Mutational analysis of a minibinder against a capsule polysaccharide biosynthesis protein

The starting design is a helical minibinder of 74 residues that rests its first and third helices against a capsule polysaccharide biosynthesis protein from a Verrucomicrobiota bacterium. All structures and binding effects described here are computed, and none has been measured.

Target sequence: MIFFGTPFLLIHNVSPDVYVERLNSCLDYLRRNFSGHALIYRPHPNETNEADRLKLNGFRIEEDREAAELYFLRNYQTITAVFSVSSTVSRTALNNGINGYAMYPVFPFTTQQLEFFAGVMGDVPVEFTINDLNSPPVPYHISEASQTSHEDKFVGRLGEPSLPRCDWPTSFAS

Starting binder sequence: GRKMSFEDLQAMMSDIMNIDSDDDQEAALDDLEEEIEEADFEDDEDRERVRRVFRIFKRMVRIYLRRKRRRRRQ

Here is the predicted structure of the unmutated complex.
């Protein structure tokens, strides 16, 4: 699985200490739920000094410079899950047939900030959004037709019955 | 030009997030972009930090508005 970093001070008034604590709680959540899996942290190119305070034990740091879309196209067979706080990269993963997750609800954002982030993500599976660090991520199925869309073309698409869900975290390689 | 801190940027972005009118929100986004281009910064590092964060925010607002308009059409 891969966690994509987001610049700390993007558009919210959460203090640096609180942001780092919540982000470290997210990283711990991923270590607990994906033990035995390859854990990759991709720093945002514009991350600040707050990134030095992250607890990245168990994560391989991958400072790849390629665009997320290209990275997913080349590596989709080996990527089981993609996580971010509020980055559209999680939606891009979904558009490329990879389970994407956004963790912004576990941060002390205002109601308006939460609604803005939800609006940015758009129409996503309920499993996409992580709102409780005591519940493991739930795998969800993505139709093949969704996998060929690199643009937001979900408008007018009807949900096909998904293939049976794969259990996590033991299904990383499959 | 007026001095702009990163905290000034955060406050302005937060205000833009709260604008309900699509046209007003886009206009406010354009106004902030112009202000950033004309602003004086303490150093080049602050200037680049503000520009990078604003570009991310601009993209997010554009995505937000596109999806909001799509929901209205449904």
């Amino acid at each position: 699985m891969i966690f994509f970093g987001t610049p700390f001070l993007l558009i919210h008034n959460v203090s640096p200490d609180v942001y780092v604590e919540r982000l470290n709680s997210c990283l711990d959540y991923l270590r607990r739920n994906f033990s035995g899996h390859a854990l990759i942290y991709r720093p945002h190119p514009n991350e600040t000094n707050e990134a030095d305070r992250l607890k990245l034990n168990g994560f391989r740091i991958e400072e790849d410079r390629e665009a997320a879309e290209l990275y997913f196209l080349r590596n989709y067979q080996t990527i089981t899950a993609v996580f971010s706080v509020s980055s559209t990269v999680s939606r891009t993963a979904l558009n490329n047939g990879i389970n994407g997750y956004a963790m912004y609800p576990v941060f002390p954002f205002t109601t308006q900030q939460l609604e803005f982030f939800a609006g940015v993500m758009g129409d996503v599976p309920v499993e996409f959004t992580i709102n409780d660090l005591n519940s493991p991520p739930v795998p969800y199925h993505i139709s093949e037709a969704s996998q060929t869309s690199h643009e937001d073309k979900f408008v007018g698409r009807l949900g096909e019955p998904s293939l049976p869900r794969c259990d996590w975290p033991t299904s990383f390689a499959s | 030009g007026r001095k702009m801190s990163f905290e000034d940027l955060q406050a302005m972005m937060s205000d833009i997030m709260n604008i309900d009118s699509d046209d007003d929100q886009e206009a406010a986004l354009d106004d902030l972009e112009e202000e950033i281009e004309e602003a004086d910064f303490e150093d080049d590092e602050d200037r680049e930090r503000v520009r990078r964060v604003f570009r991310i925010f601009k993209r997010m607002v554009r995505i937000y508005l596109r999806r909001k308009r799509r929901r209205r059409r449904q």

The binder's first helix lies along target Leu9, Ile11 and His12 and reaches Gln112, Gln113 and Phe116. Its third helix runs from the target loop bearing Asn46, across a hydrophobic patch formed by Phe116, Phe117 and Val120, to Asp152. Each design is compared with the reference, the best design up to that point, which is initially the starting sequence.

1. Mutating arginine 55 to glutamate is predicted to be tolerated. Neither side chain at this third-helix position keeps a lasting contact with the target, which probably explains why reversing the charge matters so little. The reference is unchanged.

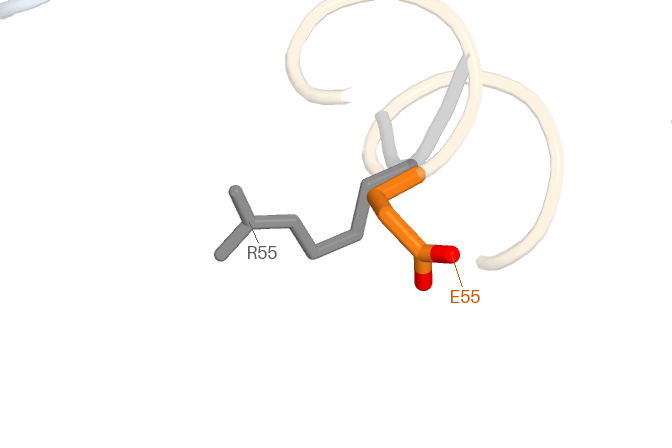
Arginine 55 to glutamate, with the old side chain in gray and the new in orange; target residues, blue in the close-ups, are too distant to appear here. Dashes in these pictures mark polar contacts in a single prediction; a bond that most other predictions lack is treated as absent in the text.

2. With glutamine 10 changed to valine, predicted affinity decreases. In the first helix, Gln10 lies against target Leu9 and hydrogen bonds to the backbone of His12. Valine is shorter and lacks the amide needed for that bond, a plausible cause of the loss, although the mutant cannot be placed reliably on the target.

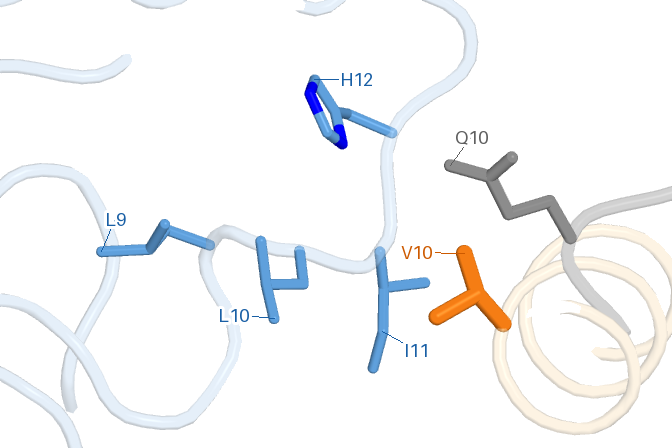
Glutamine 10 to valine, beside target Leu9, Leu10, Ile11 and His12.

3. Replacing isoleucine 63 with alanine brings a large predicted loss. Ile63, in the third helix, covers target Val120, and a lone methyl group would presumably leave that hydrophobic surface poorly filled. The mutant's binding arrangement is uncertain, so this reading rests on the original contact.

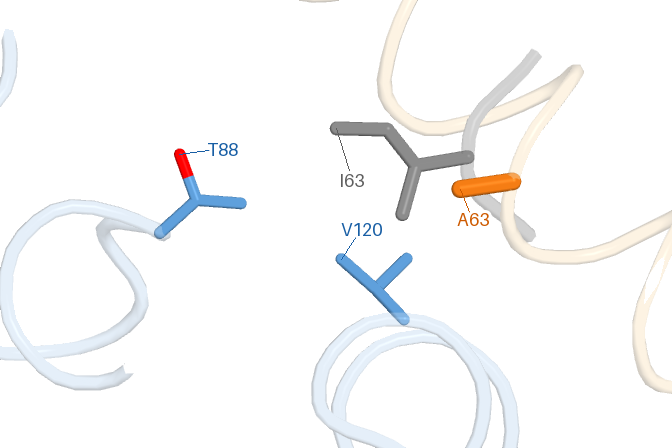
Isoleucine 63 to alanine, near target Thr88 and Val120.

4. The modelled interaction gets weaker when tyrosine 64 is mutated to methionine. Tyr64 lies over target Phe116 and Gly119. Methionine keeps these partners and adds Val120, while binder Phe57 comes to touch Phe116, so no lost contact accounts for the result. A flat, rigid ring may simply fit this surface better than a flexible chain.

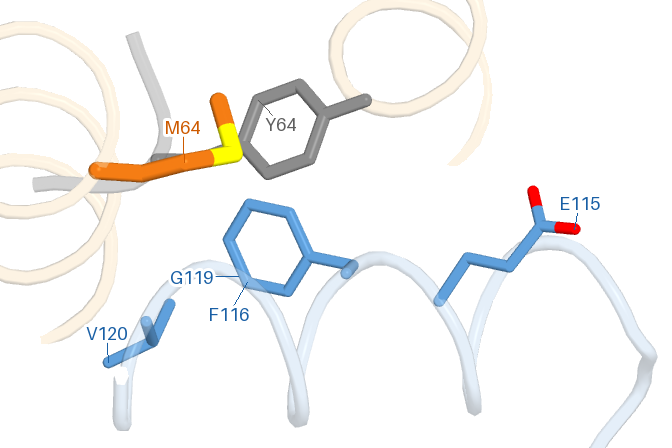
Tyrosine 64 to methionine, with target Glu115, Phe116, Gly119 and Val120.

5. A design combining arginine 49 to glutamate, isoleucine 63 to tyrosine and arginine 67 to glutamate scores far below the reference. Among these third-helix residues, Arg49 only grazes target Thr48 and Ile63 contacts Val120. Arg67, despite lying near the positive target Arg91, hydrogen bonds to the backbone of Val120 and Met121 and forms a salt bridge with Asp152. Glutamate can replace neither interaction, and tyrosine may crowd position 63, but no dependable complex emerges and the mutations cannot be separated.

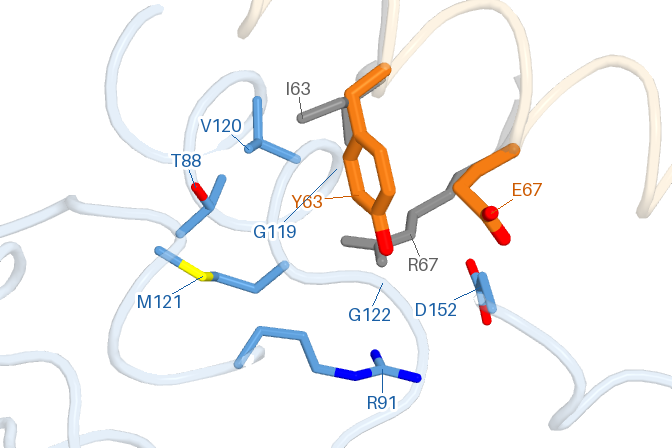
Arginine 67 to glutamate and isoleucine 63 to tyrosine, laid onto the earlier design's pose near target Arg91, Val120, Met121 and Asp152.

6. Together, methionine 17 to phenylalanine, arginine 49 to leucine and arginine 52 to methionine are predicted to be severely damaging. Met17, in the first helix, sits among target Ile11, Gln113 and Phe116, where a ring might be too bulky. Position 52 gives up its ability to hydrogen bond to Asn46, while Arg49 has little contact to lose. The mutant's placement is unreliable, and no single mutation can be blamed.

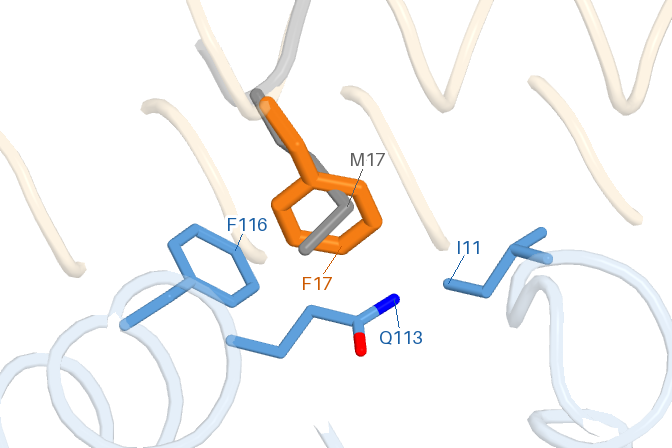
Methionine 17 to phenylalanine, among target Ile11, Gln113 and Phe116.

7. Changing arginine 70 to alanine leaves predicted affinity about the same. Arg70, late in the third helix, forms a salt bridge with target Asp152, whereas alanine has no stable partner. The bridge appears to contribute little, as is common for charge pairs at the edge of an interface, where water competes for both groups.

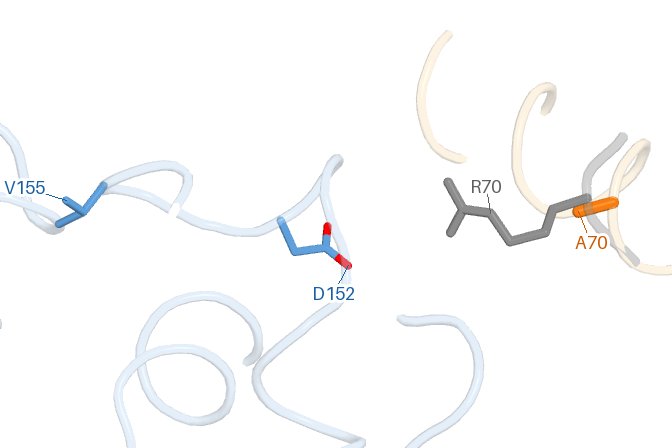
Arginine 70 to alanine, near target Asp152 and Val155.

8. Arginine 52 to leucine is also predicted to be tolerated. The hydrogen bond to target Asn46 disappears, and leucine only brushes His44 and Asn46. Binder Arg49 now leans against Asn46, which may compensate. The starting design remains the reference.

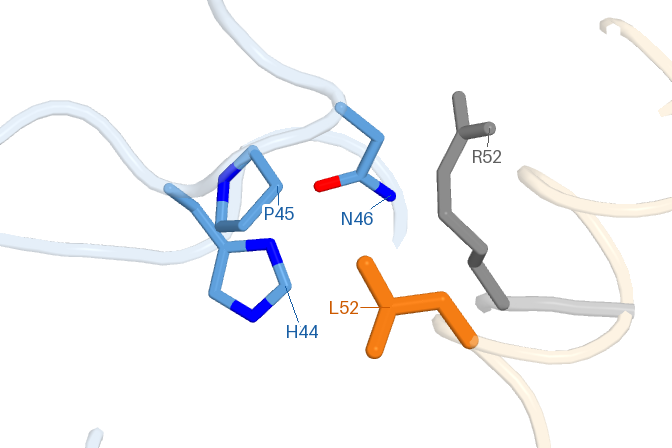
Arginine 52 to leucine, beside target His44, Pro45 and Asn46.

9. The combination of methionine 13 to glutamine, asparagine 18 to glutamate and isoleucine 56 to glutamate yields a predicted gain. In the first helix, position 13 exchanges contact with target Ile11 for a faint one with Leu10, and Glu18 stays against Gln112 without the hydrogen bond that Asn18 makes to it. In the third, position 56 trades contact with Pro7 for a hydrogen bond to His44. Binder Gln10 also gains a hydrogen bond to the Phe8 backbone, and binder Arg59 one to Thr88. This polar network may underlie the gain, though no mutation is isolated. All three are carried forward in the new reference.

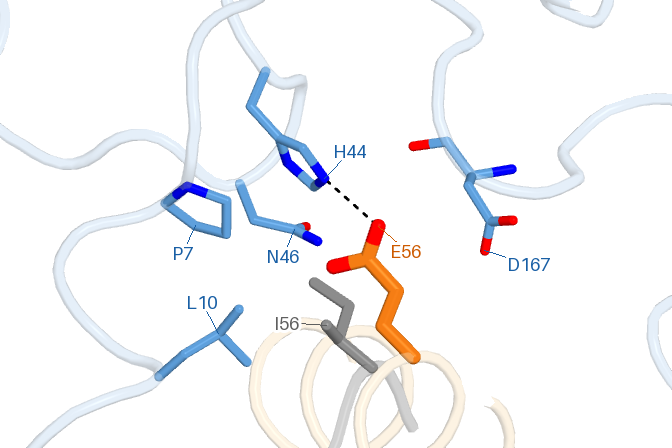
Isoleucine 56 to glutamate, with target Pro7, Leu10, His44 and Asn46.

10. Predicted affinity increases again on mutating methionine 17 to isoleucine. Both residues contact target Gln113 and Phe116, so a change of partners is not the explanation. The branched, less flexible isoleucine may fill the space at a smaller cost in lost motion. This design becomes the reference.

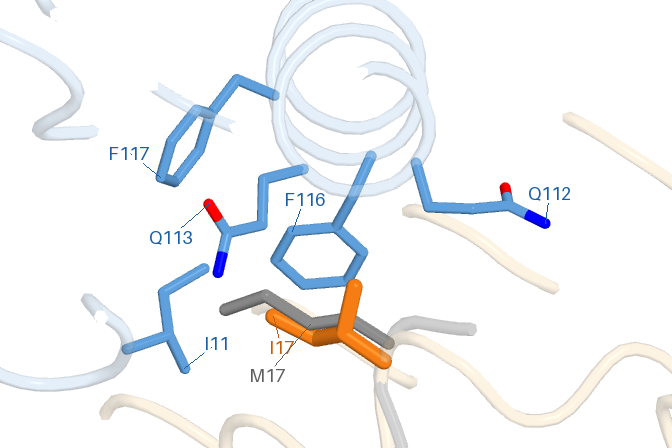
Methionine 17 to isoleucine, near target Gln112, Gln113 and Phe116.

11. Arginine 52 to tyrosine scores below the reference. The ring settles against target His44 and Asn46 without arginine's hydrogen bond, and the binder shifts. Its Gln10 gains contact with His12, but Ile17 leaves Gln113 and Glu18 loses a hydrogen bond to Thr110. Since leucine is tolerated here in the starting design, displacement by the ring seems a likelier cause than the missing bond to Asn46.

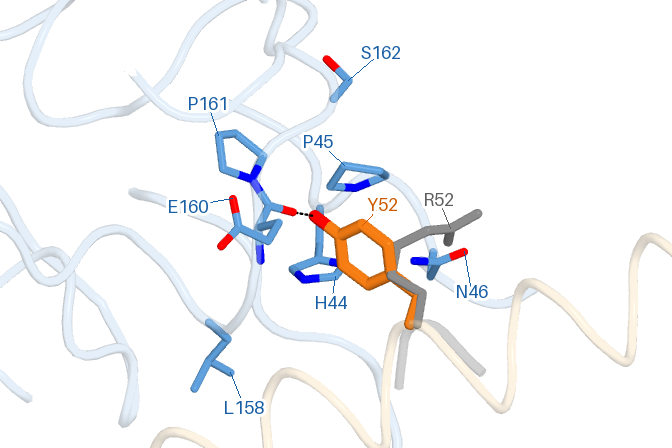
Arginine 52 to tyrosine, beside target His44, Pro45 and Asn46.

12. The modelled interaction gets much weaker with glutamine 13 changed to glutamate. A marginal contact with target Leu10 becomes an equally marginal one with Leu9, and binder Phe6 meets Asn46 as Arg52 loses its hydrogen bond there. These changes hardly explain so large an effect. The two side chains are nearly identical in shape, which suggests that a negative charge is costly beside these leucines.

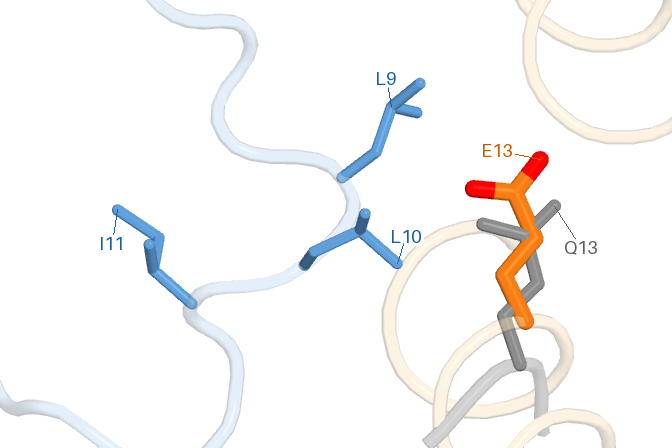
Glutamine 13 to glutamate, near target Leu9, Leu10 and Ile11.

13. A design carrying glutamine 13 to isoleucine, isoleucine 17 to methionine and arginine 67 to lysine shows a predicted loss. Ile13 makes no persistent target contact, and Met17 touches Phe116 and Phe117 but not Gln113. Lys67 preserves arginine's hydrogen bonds to the Val120 and Met121 backbone and its contact with Gly122. Reversing the gain of design 10 probably contributes, though the other mutations may share the cost.

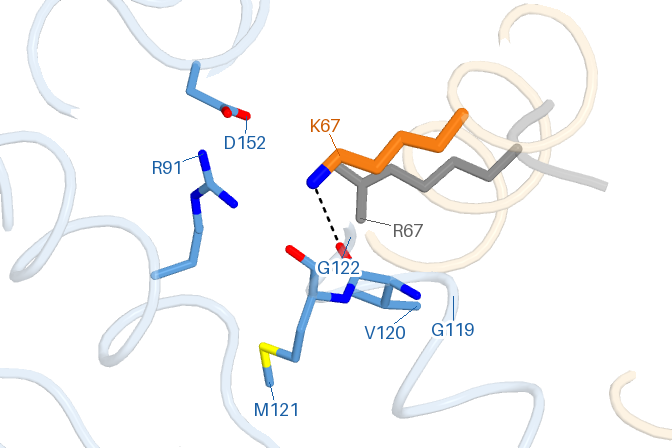
Arginine 67 to lysine, with target Arg91, Val120, Met121 and Gly122.

14. On its own, glutamine 13 to valine is predicted to be damaging. Valine sits more firmly against target Leu10, while binder Phe57 reaches Phe116 and binder Arg66 hydrogen bonds to the Glu151 backbone. However, the bond between binder Arg52 and Asn46 is lost, as in design 12. Added hydrophobic contact appears not to replace a neutral amide here, and valine's poor helix propensity may also count.

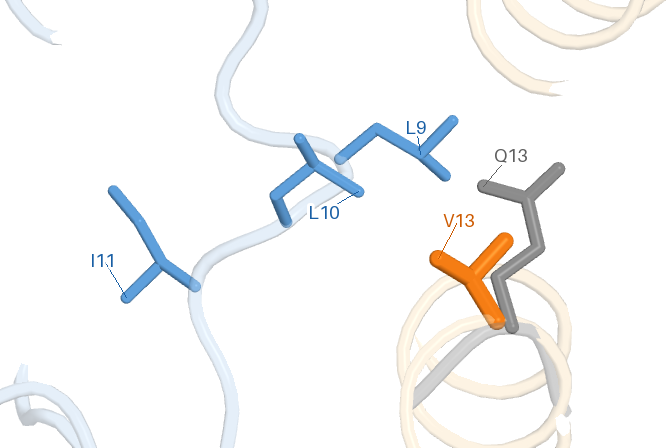
Glutamine 13 to valine, near target Leu9, Leu10 and Ile11.

15. Mutating arginine 49 to leucine is predicted to be advantageous. In the reference, Arg49 rests against target Asn46; leucine keeps that contact and adds Leu9, plausibly shielding its hydrophobic surface from water. Binder Gln10 also gains contact with His12, and binder Ser14 hydrogen bonds to Asn13. The result suggests that Leu49 is not the source of the loss in design 6, although the background differs. This design becomes the reference.

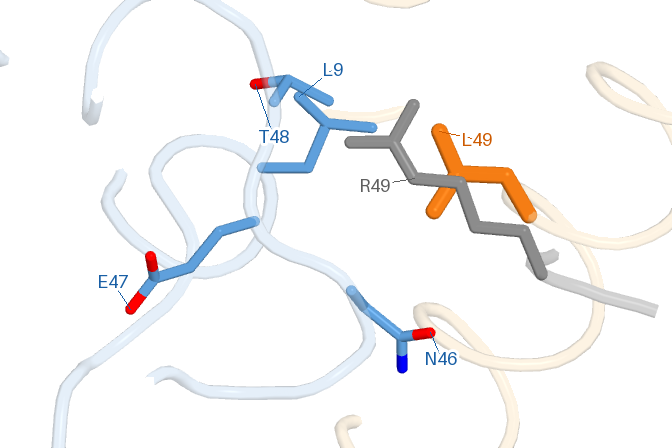
Arginine 49 to leucine, with target Leu9, Asn46, Glu47 and Thr48.

16. Predicted affinity decreases sharply when arginine 52 to tyrosine is combined with methionine 60 to leucine and tyrosine 64 to valine. Tyr52 hydrogen bonds to target His44 instead of Asn46. Leu60 retains Phe116 and Val120 but misses Phe117, and Val64 adds Val120 to the contacts of Tyr64. The binder shifts, drawing its Gln10 away from Phe8 and Leu9 and breaking a hydrogen bond between its Gln13 and His12. Designs 4 and 11 make positions 64 and 52 plausible contributors, while Leu60 is untested alone.

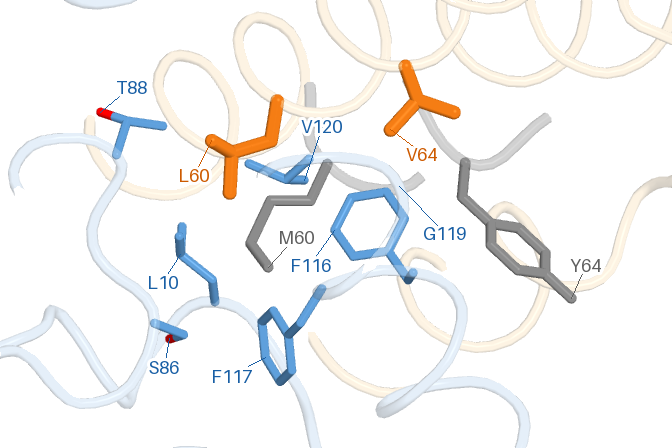
Methionine 60 to leucine and tyrosine 64 to valine, near target Phe116, Phe117, Gly119 and Val120.

The best design overall is design 15, which carries Gln13, Ile17, Glu18, Leu49 and Glu56. Its interface is modelled with confidence, and its predicted binding is far stronger than that of the starting design.

Final binder sequence: GRKMSFEDLQAMQSDIIEIDSDDDQEAALDDLEEEIEEADFEDDEDRELVRRVFREFKRMVRIYLRRKRRRRRQ

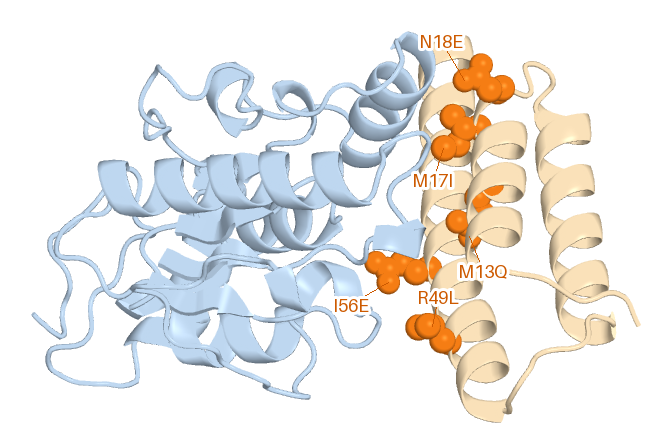
The final complex, with the target in pale blue, the binder in pale orange and the side chains that differ from the start as orange spheres.

Against this target, the predictions favor a hydrophobic core bordered by hydrogen bonds. The target patch of Phe116, Phe117 and Val120 is covered by binder Ile17, Met60, Val61, Ile63 and Tyr64, with isoleucine preferred to methionine at 17, a substantial aliphatic side chain at 63 and a ring at 64. Near target Phe8 to His12, the predictions favor neutral glutamines at binder positions 10 and 13, both able to hydrogen bond, and leucine at 49 to cover Leu9. The best design also pairs binder Glu56 with His44, Arg59 with Thr88 and Arg67 with the backbone of Val120 and Met121, although their separate contributions are untested. Positions 55 and 70 appear permissive. The predictions argue against a negative charge at 13, valine at 10 or 13, tyrosine at 52, alanine at 63 and loss of the ring at 64.